The target was Head tail connector from unclassified Caudoviricetes, possibly a single domain of the protein.

Target sequence: MVTLEDAKLYLGIDYEDAAVTANVQAALAAAEQTVRGAVGRDVDIYLRDDPRVDMLTQIYLDDLYSNRGTSAKVASATRQLVASMELQLRLELRKAREAAGDGV

Starting nanobody (VHH), numbered sequentially along the chain: QVQLQESGGGLVQAGGSLRLSCAASGTIPRINIMGWYRQAPGKERELVAGINIVGSTFYADSVKSRFTISRDNAKNTVYLQMNSLKPEDTAVYYCAAITLRNGWTDYWGQGTQVTVSS

The two are predicted to dock like this:
């Protein structure tokens, strides 16, 4: 799970500023929602410690924070990485639900 | 500007091993993710492995357990250890560096050929 301190590390923020912290918190919350929308709302239940979930969150965090909520995913390498992780996580989440007996 | 220089490609027998290296140089912004991609003749470039600045990794299903990505942040270098190589691993392997600050920008190396003979 990406913490506020991890988020600041990823964004290169090494100082304390209340307005900056509030903006990072908002971007992190939006990034978490973007991951849930892409792979499944129960990702935090079944795949909480998955490094792919953390990596997706980091990518969306930077996009949302640096672009202020606009998505400009024009880079080919980034697009391929995101698509691959989303697909793998959707499949893993389905497997985790089935193993727990929850279905769907 | 980031320049990427790949090395370590070559010809190897099936079951063998190779280690690719990719060094980043130039005016180096914060590089959040480094990765390896490959393109076989007649196919689209595909992701092989990625690693972020804190060491979180991703692997394509086709290479999991056989390939290991690692990163030396002090040297801005990424490595791909390729074990148990198969003929279907034959491709040009490209290093990519991804910066996530101020919009998304990727940088690519020129590629290094890996050929696995049966």
């Amino acid at each position: 799970m990406v913490t506020l301190e991890d988020a600041k590390l990823y964004l290169g923020i090494d100082y304390e500023d209340a307005a900056v912290t509030a903006n990072v918190q908002a971007a992190l919350a939006a990034a978490e929602q973007t991951v849930r929308g892409a792979v499944g709302r129960d990702v935090d239940i079944y795949l909480r410690d998955d490094p792919r979930v953390d990596m997706l969150t980091q990518i969306y965090l930077d996009d949302l924070y640096s672009n202020r909520g606009t998505s400009a995913k024009v880079a080919s390498a980034t697009r391929q990485l995101v698509a691959s992780m989303e697909l793998q996580l959707r499949l893993e989440l389905r497997k985790a639900r089935e193993a727990a007996g929850d279905g769907v | 500007q980031v320049q990427l220089q790949e090395s370590g490609g070559g010809l190897v027998q099936a079951g063998g091993s190779l280690r690719l290296s990719c060094a980043a140089s130039g005016t180096i912004p914060r590089i959040n993710i480094m990765g390896w991609y490959r393109q076989a003749p007649g196919k689209e470039r595909e992701l092989v492995a990625g690693i972020n600045i804190v060491g979180s990794t991703f692997y394509a299903d086709s290479v999991k357990s056989r390939f290991t990505i690692s990163r030396d942040n002090a040297k801005n270098t990424v490595y791909l250890q390729m074990n148990s190589l198969k003929p279907e691993d034959t491709a040009v392997y490209y290093c990519a560096a991804i910066t996530l600050r101020n919009g998304w920008t990727d940088y690519w190396g020129q590629g290094t050929q890996v050929t696995v003979s049966s």

All structures and binding effects described here were computed, and none were measured.

## Trial 1: S56T/T57S/R101K

In the binder's CDR2, S56 and T57 grazed target P51 and M55, while R101 in CDR3 brushed target L11 and D62. The short version for S56T/T57S/R101K: likely worse binding. The variant could not be placed reliably on the target, and such faint contacts did not explain why.

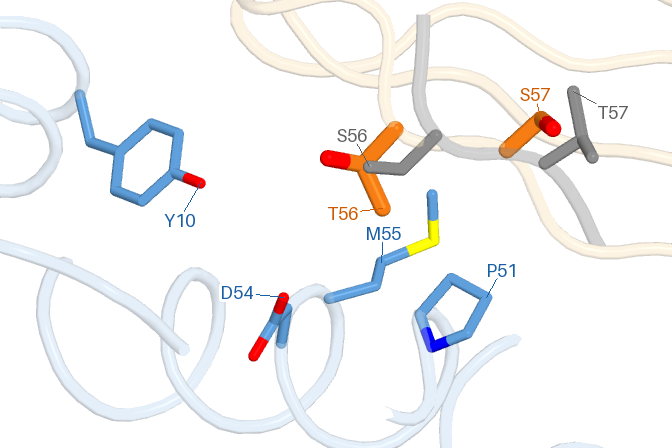
Binder changes S56T and T57S near target Y10, P51, D54 and M55, with old side chains gray, new ones orange and target residues blue. Throughout, dashed lines are the polar contacts of just the one model drawn; the description keeps to bonds found in a majority of the models.

## Trial 2: R30L/S56N/D106F

R30 in CDR1 hydrogen-bonded to the backbone of target Y10, and S56 skimmed target P51 and M55. D106 in CDR3 lay against target A75 and bonded to the S76 and A77 backbone. This variant was predicted to perform worse than the current lead. Its pose was uncertain. Leucine and phenylalanine side chains cannot form hydrogen bonds, which may have mattered.

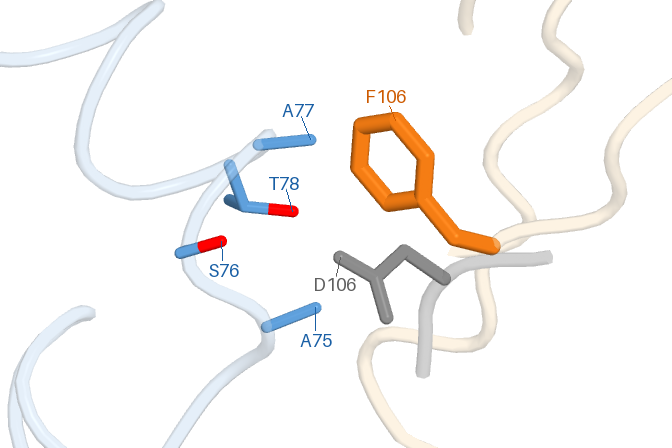
D106F beside target A75, S76, A77 and T78.

## Trial 3: F58H/D106Q

F58 in CDR2 rested among target R52, M55, L81, S84, M85 and Q88, while D106 held the backbone of target S76 and A77. With F58H/D106Q, predicted affinity increased, making this the current lead. H58 kept most of the packing and added a hydrogen bond to target S84. Q106 still bonded to the target A77 backbone, and the backbone of binder L47 gained a bond to target Q80. A polar ring plausibly suited the partly polar patch around position 58, though either change could have been responsible.

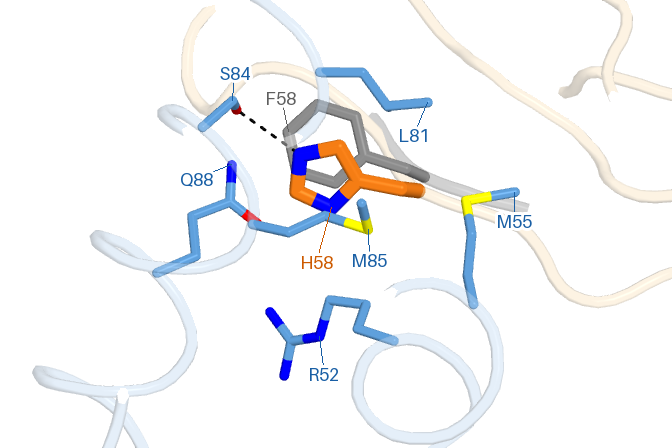
F58H among target R52, M55, L81, S84, M85 and Q88.

## Trial 4: G50M/S56I

G50 in CDR2 made glancing contact with target M55, and S56 now leaned on target P51. This binder was expected to bind far more weakly than the current lead. No dependable pose emerged. Methionine may have needed room that only glycine left free, but it was not tested alone.

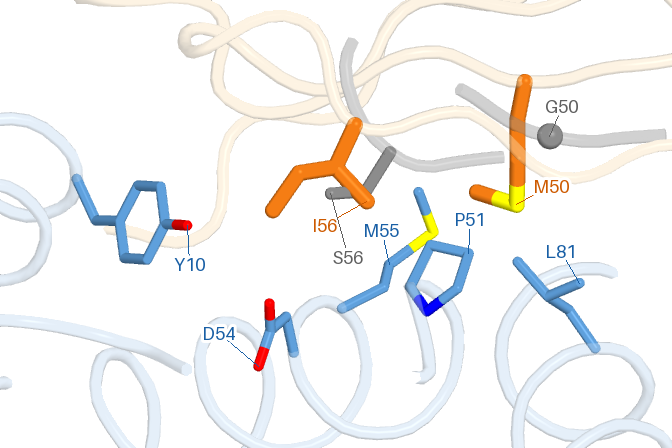
G50M and S56I near target Y10, P51, M55 and L81.

## Trial 5: N32Y/V54I

N32 in CDR1 hydrogen-bonded to the backbone of target Y10, and V54 in CDR2 sat against target L9 and Y10. The short version for N32Y/V54I: likely much worse binding. The complex could not be modelled with confidence. Both changes added bulk beside target Y10, where space may have been tight.

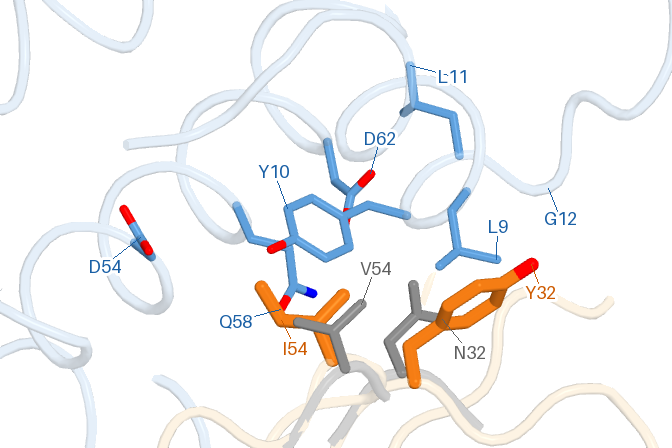
N32Y and V54I, overlaid on the earlier design's pose, near target L9, Y10, L11 and D62.

## Trial 6: H58R/I98R/G103V

H58 bonded to target S84 and nestled against L81 and M85. In CDR3, I98 covered target A77 and G103 grazed target V74. Against the target, the variant's predicted performance fell far below the current lead's. It had no reliable placement. Pushing charged arginines against largely nonpolar surface was one plausible cause.

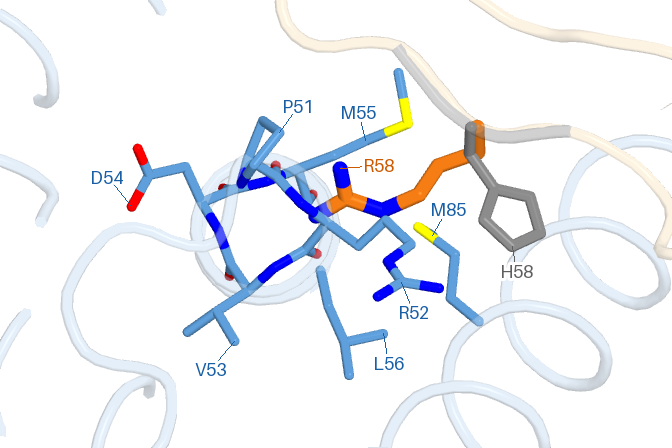
H58R, overlaid on the earlier design's pose, near target R52, M55 and M85.

## Trial 7: Q106M

Q106 touched target A75 and hydrogen-bonded to the A77 backbone. With Q106M, computed affinity decreased relative to the current lead. The pose became uncertain. Methionine is similar in size to glutamine but lacks its amide, which suggested that the exposed target backbone needed a hydrogen-bonding partner.

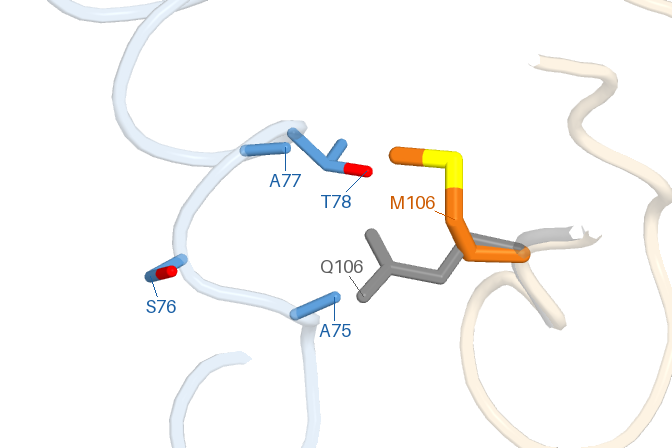
Q106M beside target A75, S76 and A77.

## Trial 8: N52L/Y59N

In CDR2, N52 touched target M55 and bonded to Q58, while the backbone of binder Y59 bonded to target Q88. This binder was predicted to bind much more weakly than the current lead. No convincing complex was found. Leucine could not replace the asparagine's hydrogen bond, and losing the ring at 59 may have unsettled the binder's own strand.

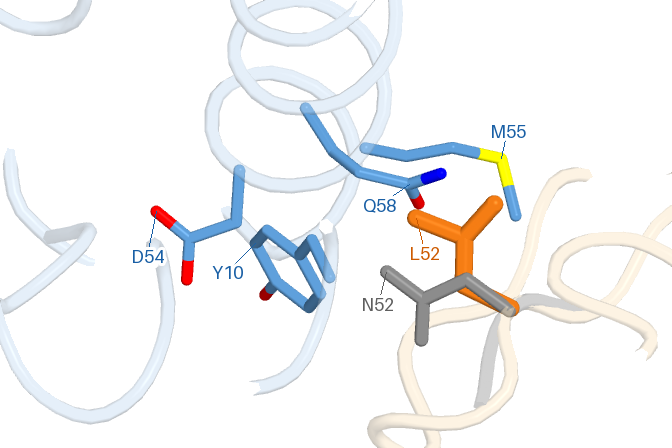
N52L, overlaid on the earlier design's pose, near target Y10, M55 and Q58.

## Trial 9: I51E/S56G/I98V

I51 in CDR2 brushed target M55, S56 met target P51, and I98 covered target A77. The short version for I51E/S56G/I98V: likely far worse binding. The placement was unreliable. Position 51 usually faces a nanobody's core, where a charge would be costly, and the other changes trimmed side chains that touched the target.

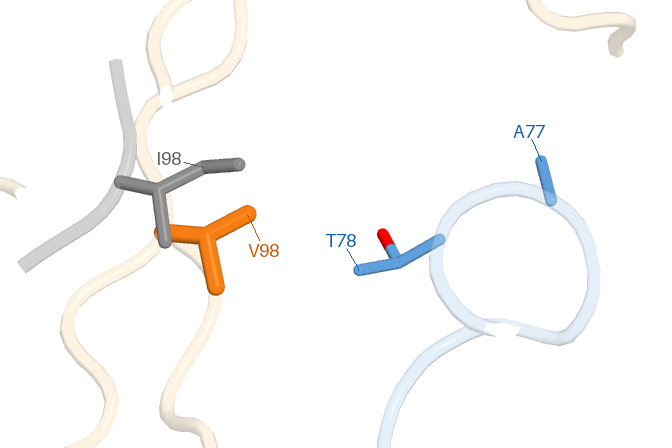
I98V beside target A77 and T78.

## Trial 10: T57Y

T57 lay at the fringe of target P51, R52 and M55. The T57Y variant was predicted to perform on par with the current lead, and was not carried forward. Y57 only skimmed target R52 and M55. Binder R30 regained its bond to the target Y10 backbone, while binder N52 and I53 lost some packing. The larger ring apparently found little to grip.

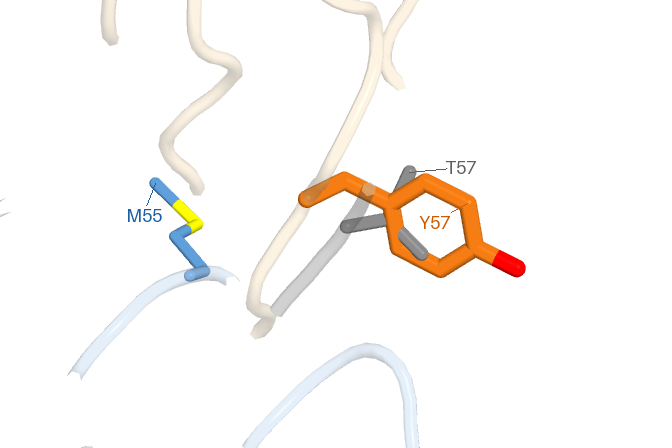
T57Y near target M55.

## Trial 11: S56N/Q106R

S56 rested on target P51, and Q106 bonded to the backbone of target A77. With S56N/Q106R, predicted affinity dropped far below the current lead's. No trustworthy pose resulted. Arginine may have been too long, or wrongly charged, for that backbone site, and asparagine offered little to a nonpolar proline.

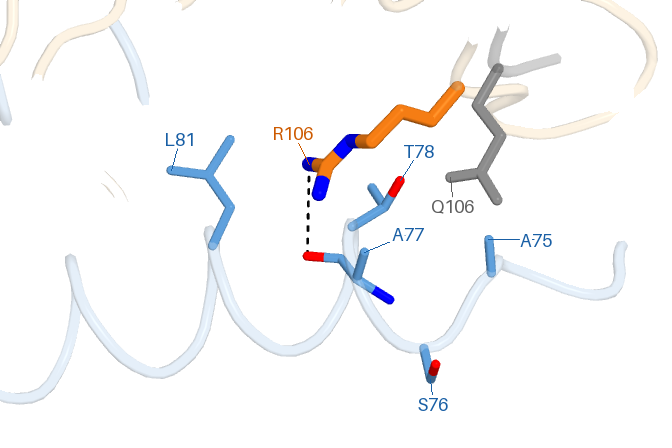
Q106R near target A75, S76, A77 and T78.

## Trial 12: S56V

S56 presented a small polar side chain to target P51. The S56V binder was expected to bind more strongly, and became the current lead. V56 reached both target P51 and M55, and binder K64 gained a bond to target Q88, although binder V54, H58 and D61 each shed some packing. A compact hydrophobic side chain probably matched the proline and methionine better than a hydroxyl had.

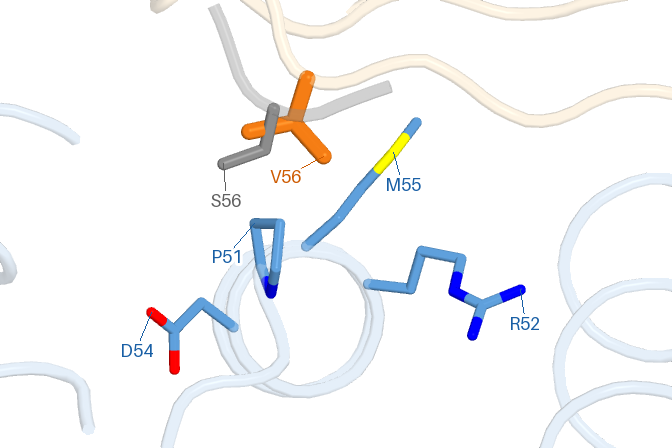
S56V near target P51, R52, D54 and M55.

## Trial 13: V56I/L100F/G103E

V56 covered target P51 and M55. In CDR3, L100 lay against target D62 and G103 grazed target N67. The short version for V56I/L100F/G103E: likely better binding, so it became the current lead. I56 kept the same partners, F100 extended to target S66, and E103 only brushed target S71. Binder V54 and H58 recovered contact with target L9 and M55, respectively. Broader packing may have helped, but no change was isolated. Isoleucine's fit here pointed to G50M as the likelier problem in trial 4.

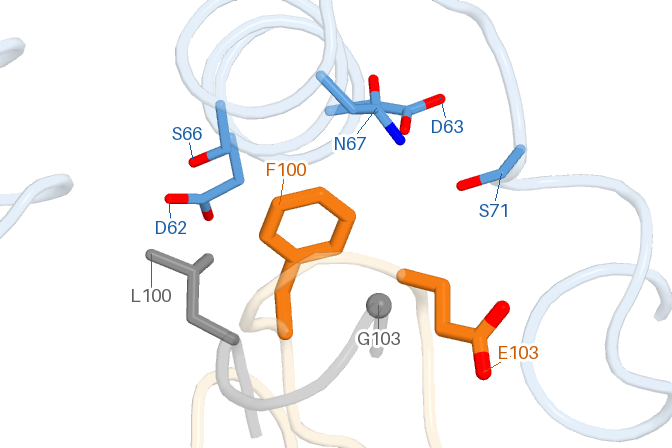
L100F and G103E near target D62, D63, S66, N67 and S71.

## Trial 14: I56L/H58L

I56 sat on target P51 and M55, while H58 bonded to target S84 amid M55, L81, M85 and Q88. This variant was predicted to perform far worse than the current lead. Its binding mode was unresolved. Leucine at 58 gave up both the ring and the hydrogen bond, and the altered branching at 56 may have contributed.

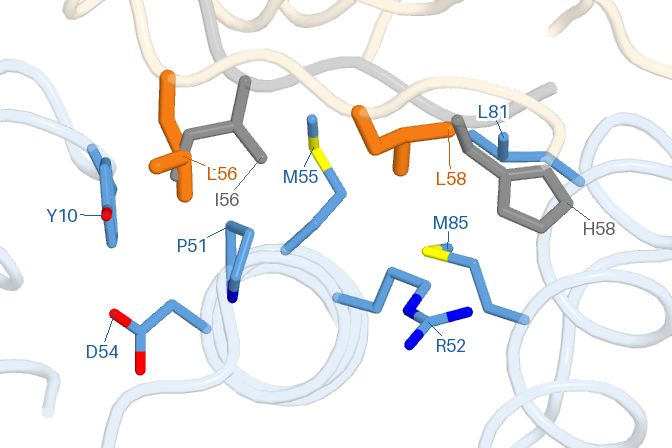
I56L and H58L near target P51, M55, L81 and M85.

## Trial 15: V54L/H58F

V54 contacted target L9 and Y10, and H58 bonded to target S84. With V54L/H58F, modelled affinity decreased relative to the current lead. L54 touched only target Y10. F58 packed broadly but lacked the S84 bond, and binder L47 lost its backbone bond to target Q80. This mirrored trial 3 and was consistent with a preference for histidine, though V54L could have shared the cost.

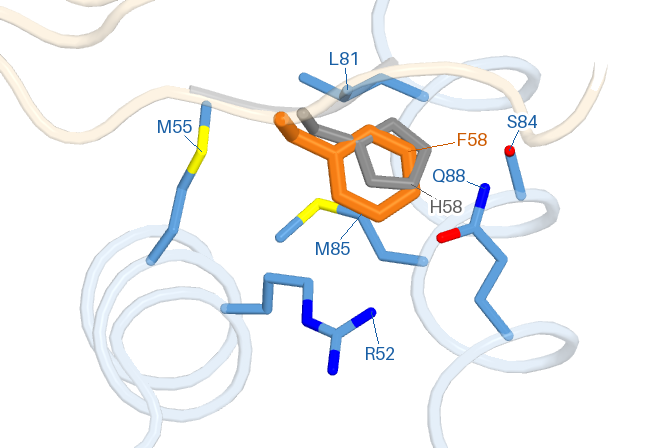
H58F among target R52, M55, L81, S84, M85 and Q88.

## Trial 16: G50V/I56W

G50 lightly touched target M55, and I56 covered target P51 and M55. This binder was predicted to bind far more weakly than the current lead. V50 reached target L81 and W56 kept the old partners, but binder N52 and H58 lost target M55, and binder V54 lost target L9. The added bulk seemingly pried neighbouring residues away from the target.

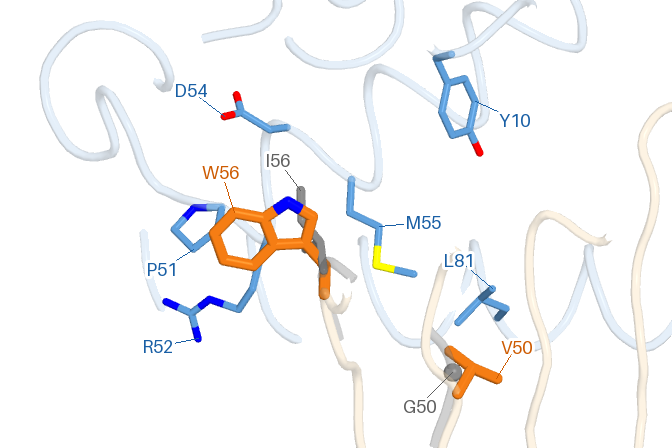
G50V and I56W near target Y10, P51, M55 and L81.

## Trial 17: I56Q

I56 made nonpolar contact with target P51 and M55. The short version for I56Q: likely worse binding. Q56 still touched both and added a hydrogen bond to target Y10, while binder Q106 lost a bond to the target S76 backbone. The new bond probably did not repay the cost of putting an amide on a hydrophobic patch.

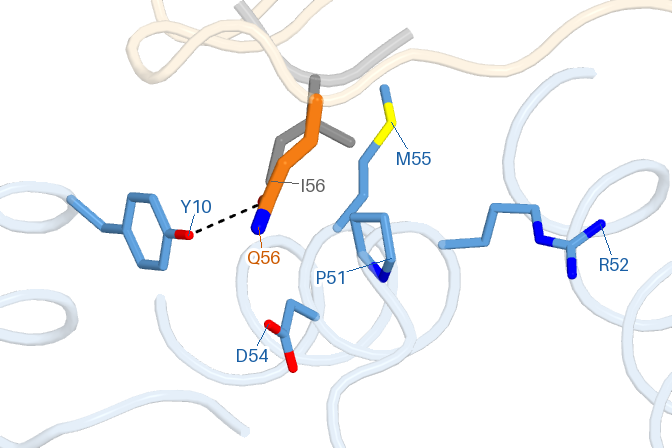
I56Q near target Y10, P51 and M55.

## Trial 18: Y59F/W104F

Y59 bonded through its backbone to target Q88, and W104 in CDR3 spread across target I59, D62, D63, A72 and T78. The Y59F/W104F variant was predicted to outperform the current lead, and replaced it. F59 kept the backbone bond, while F104 made no lasting target contact. Binder F100 and T105 settled against target S71, and the F100 backbone bonded to target S66. Binder K64 was no longer close to the like-charged target R52, though binder I33 lost target L81. The smaller ring may have let CDR3 reseat, but the changes were not separated.

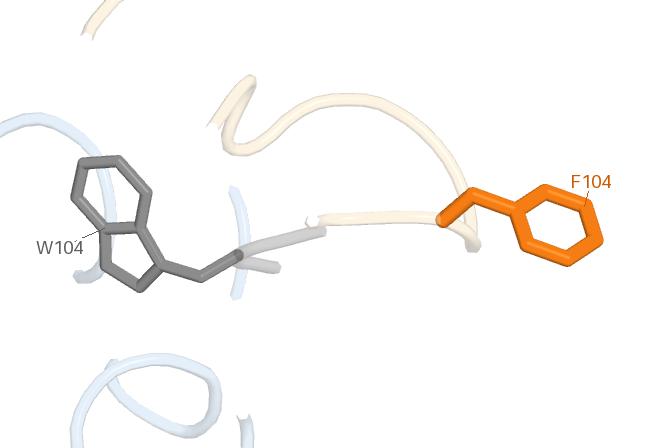
W104F, with the old binder overlaid on the new pose and no target residue close enough to draw.

## What the predictions favor

The design from trial 18 was the overall best, with a confidently modelled interface and far better predicted binding than the start. It carried S56I/F58H/Y59F/L100F/G103E/W104F/D106Q.

Final sequence: QVQLQESGGGLVQAGGSLRLSCAASGTIPRINIMGWYRQAPGKERELVAGINIVGITHFADSVKSRFTISRDNAKNTVYLQMNSLKPEDTAVYYCAAITFRNEFTQYWGQGTQVTVSS

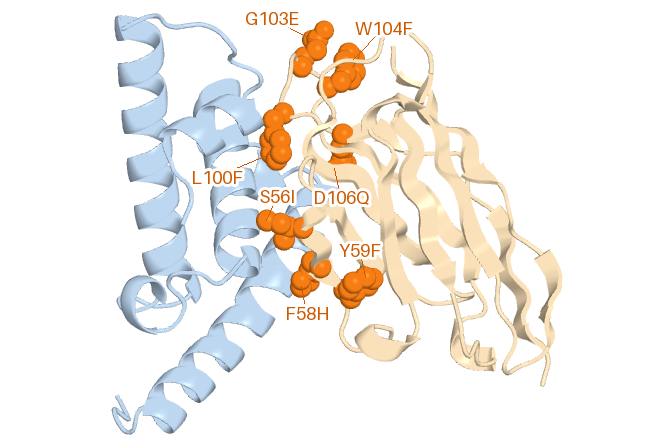
The whole final complex, with the target pale blue, the binder pale orange and side chains that differ from the start as orange spheres.

In CDR2, the predictions favored valine or isoleucine at 56 against target P51 and M55. They also favored histidine at 58, which packed against target L81 and M85 while bonding to S84. Position 59 bonded through its backbone and did not need the tyrosine hydroxyl.

In CDR3, the favored residues were glutamine at 106 for the backbone of target S76 and A77, isoleucine at 98 over target A77 and T78, and phenylalanine at 100 along target D62 to S71. Tryptophan at 104 was dispensable. Binder R30, N32 and V54 held the region around target Y10, while framework residues Y37, L47 and W108 enclosed target A77, Q80 and L81.

The predictions argued most directly against glutamine at 56 and methionine at 106. With less certainty, since these changes came in combination, they also disfavored any side chain at 50, extra bulk at 32 or 54, leucine at 52 or 58, and new charges at 51, 58 or 98.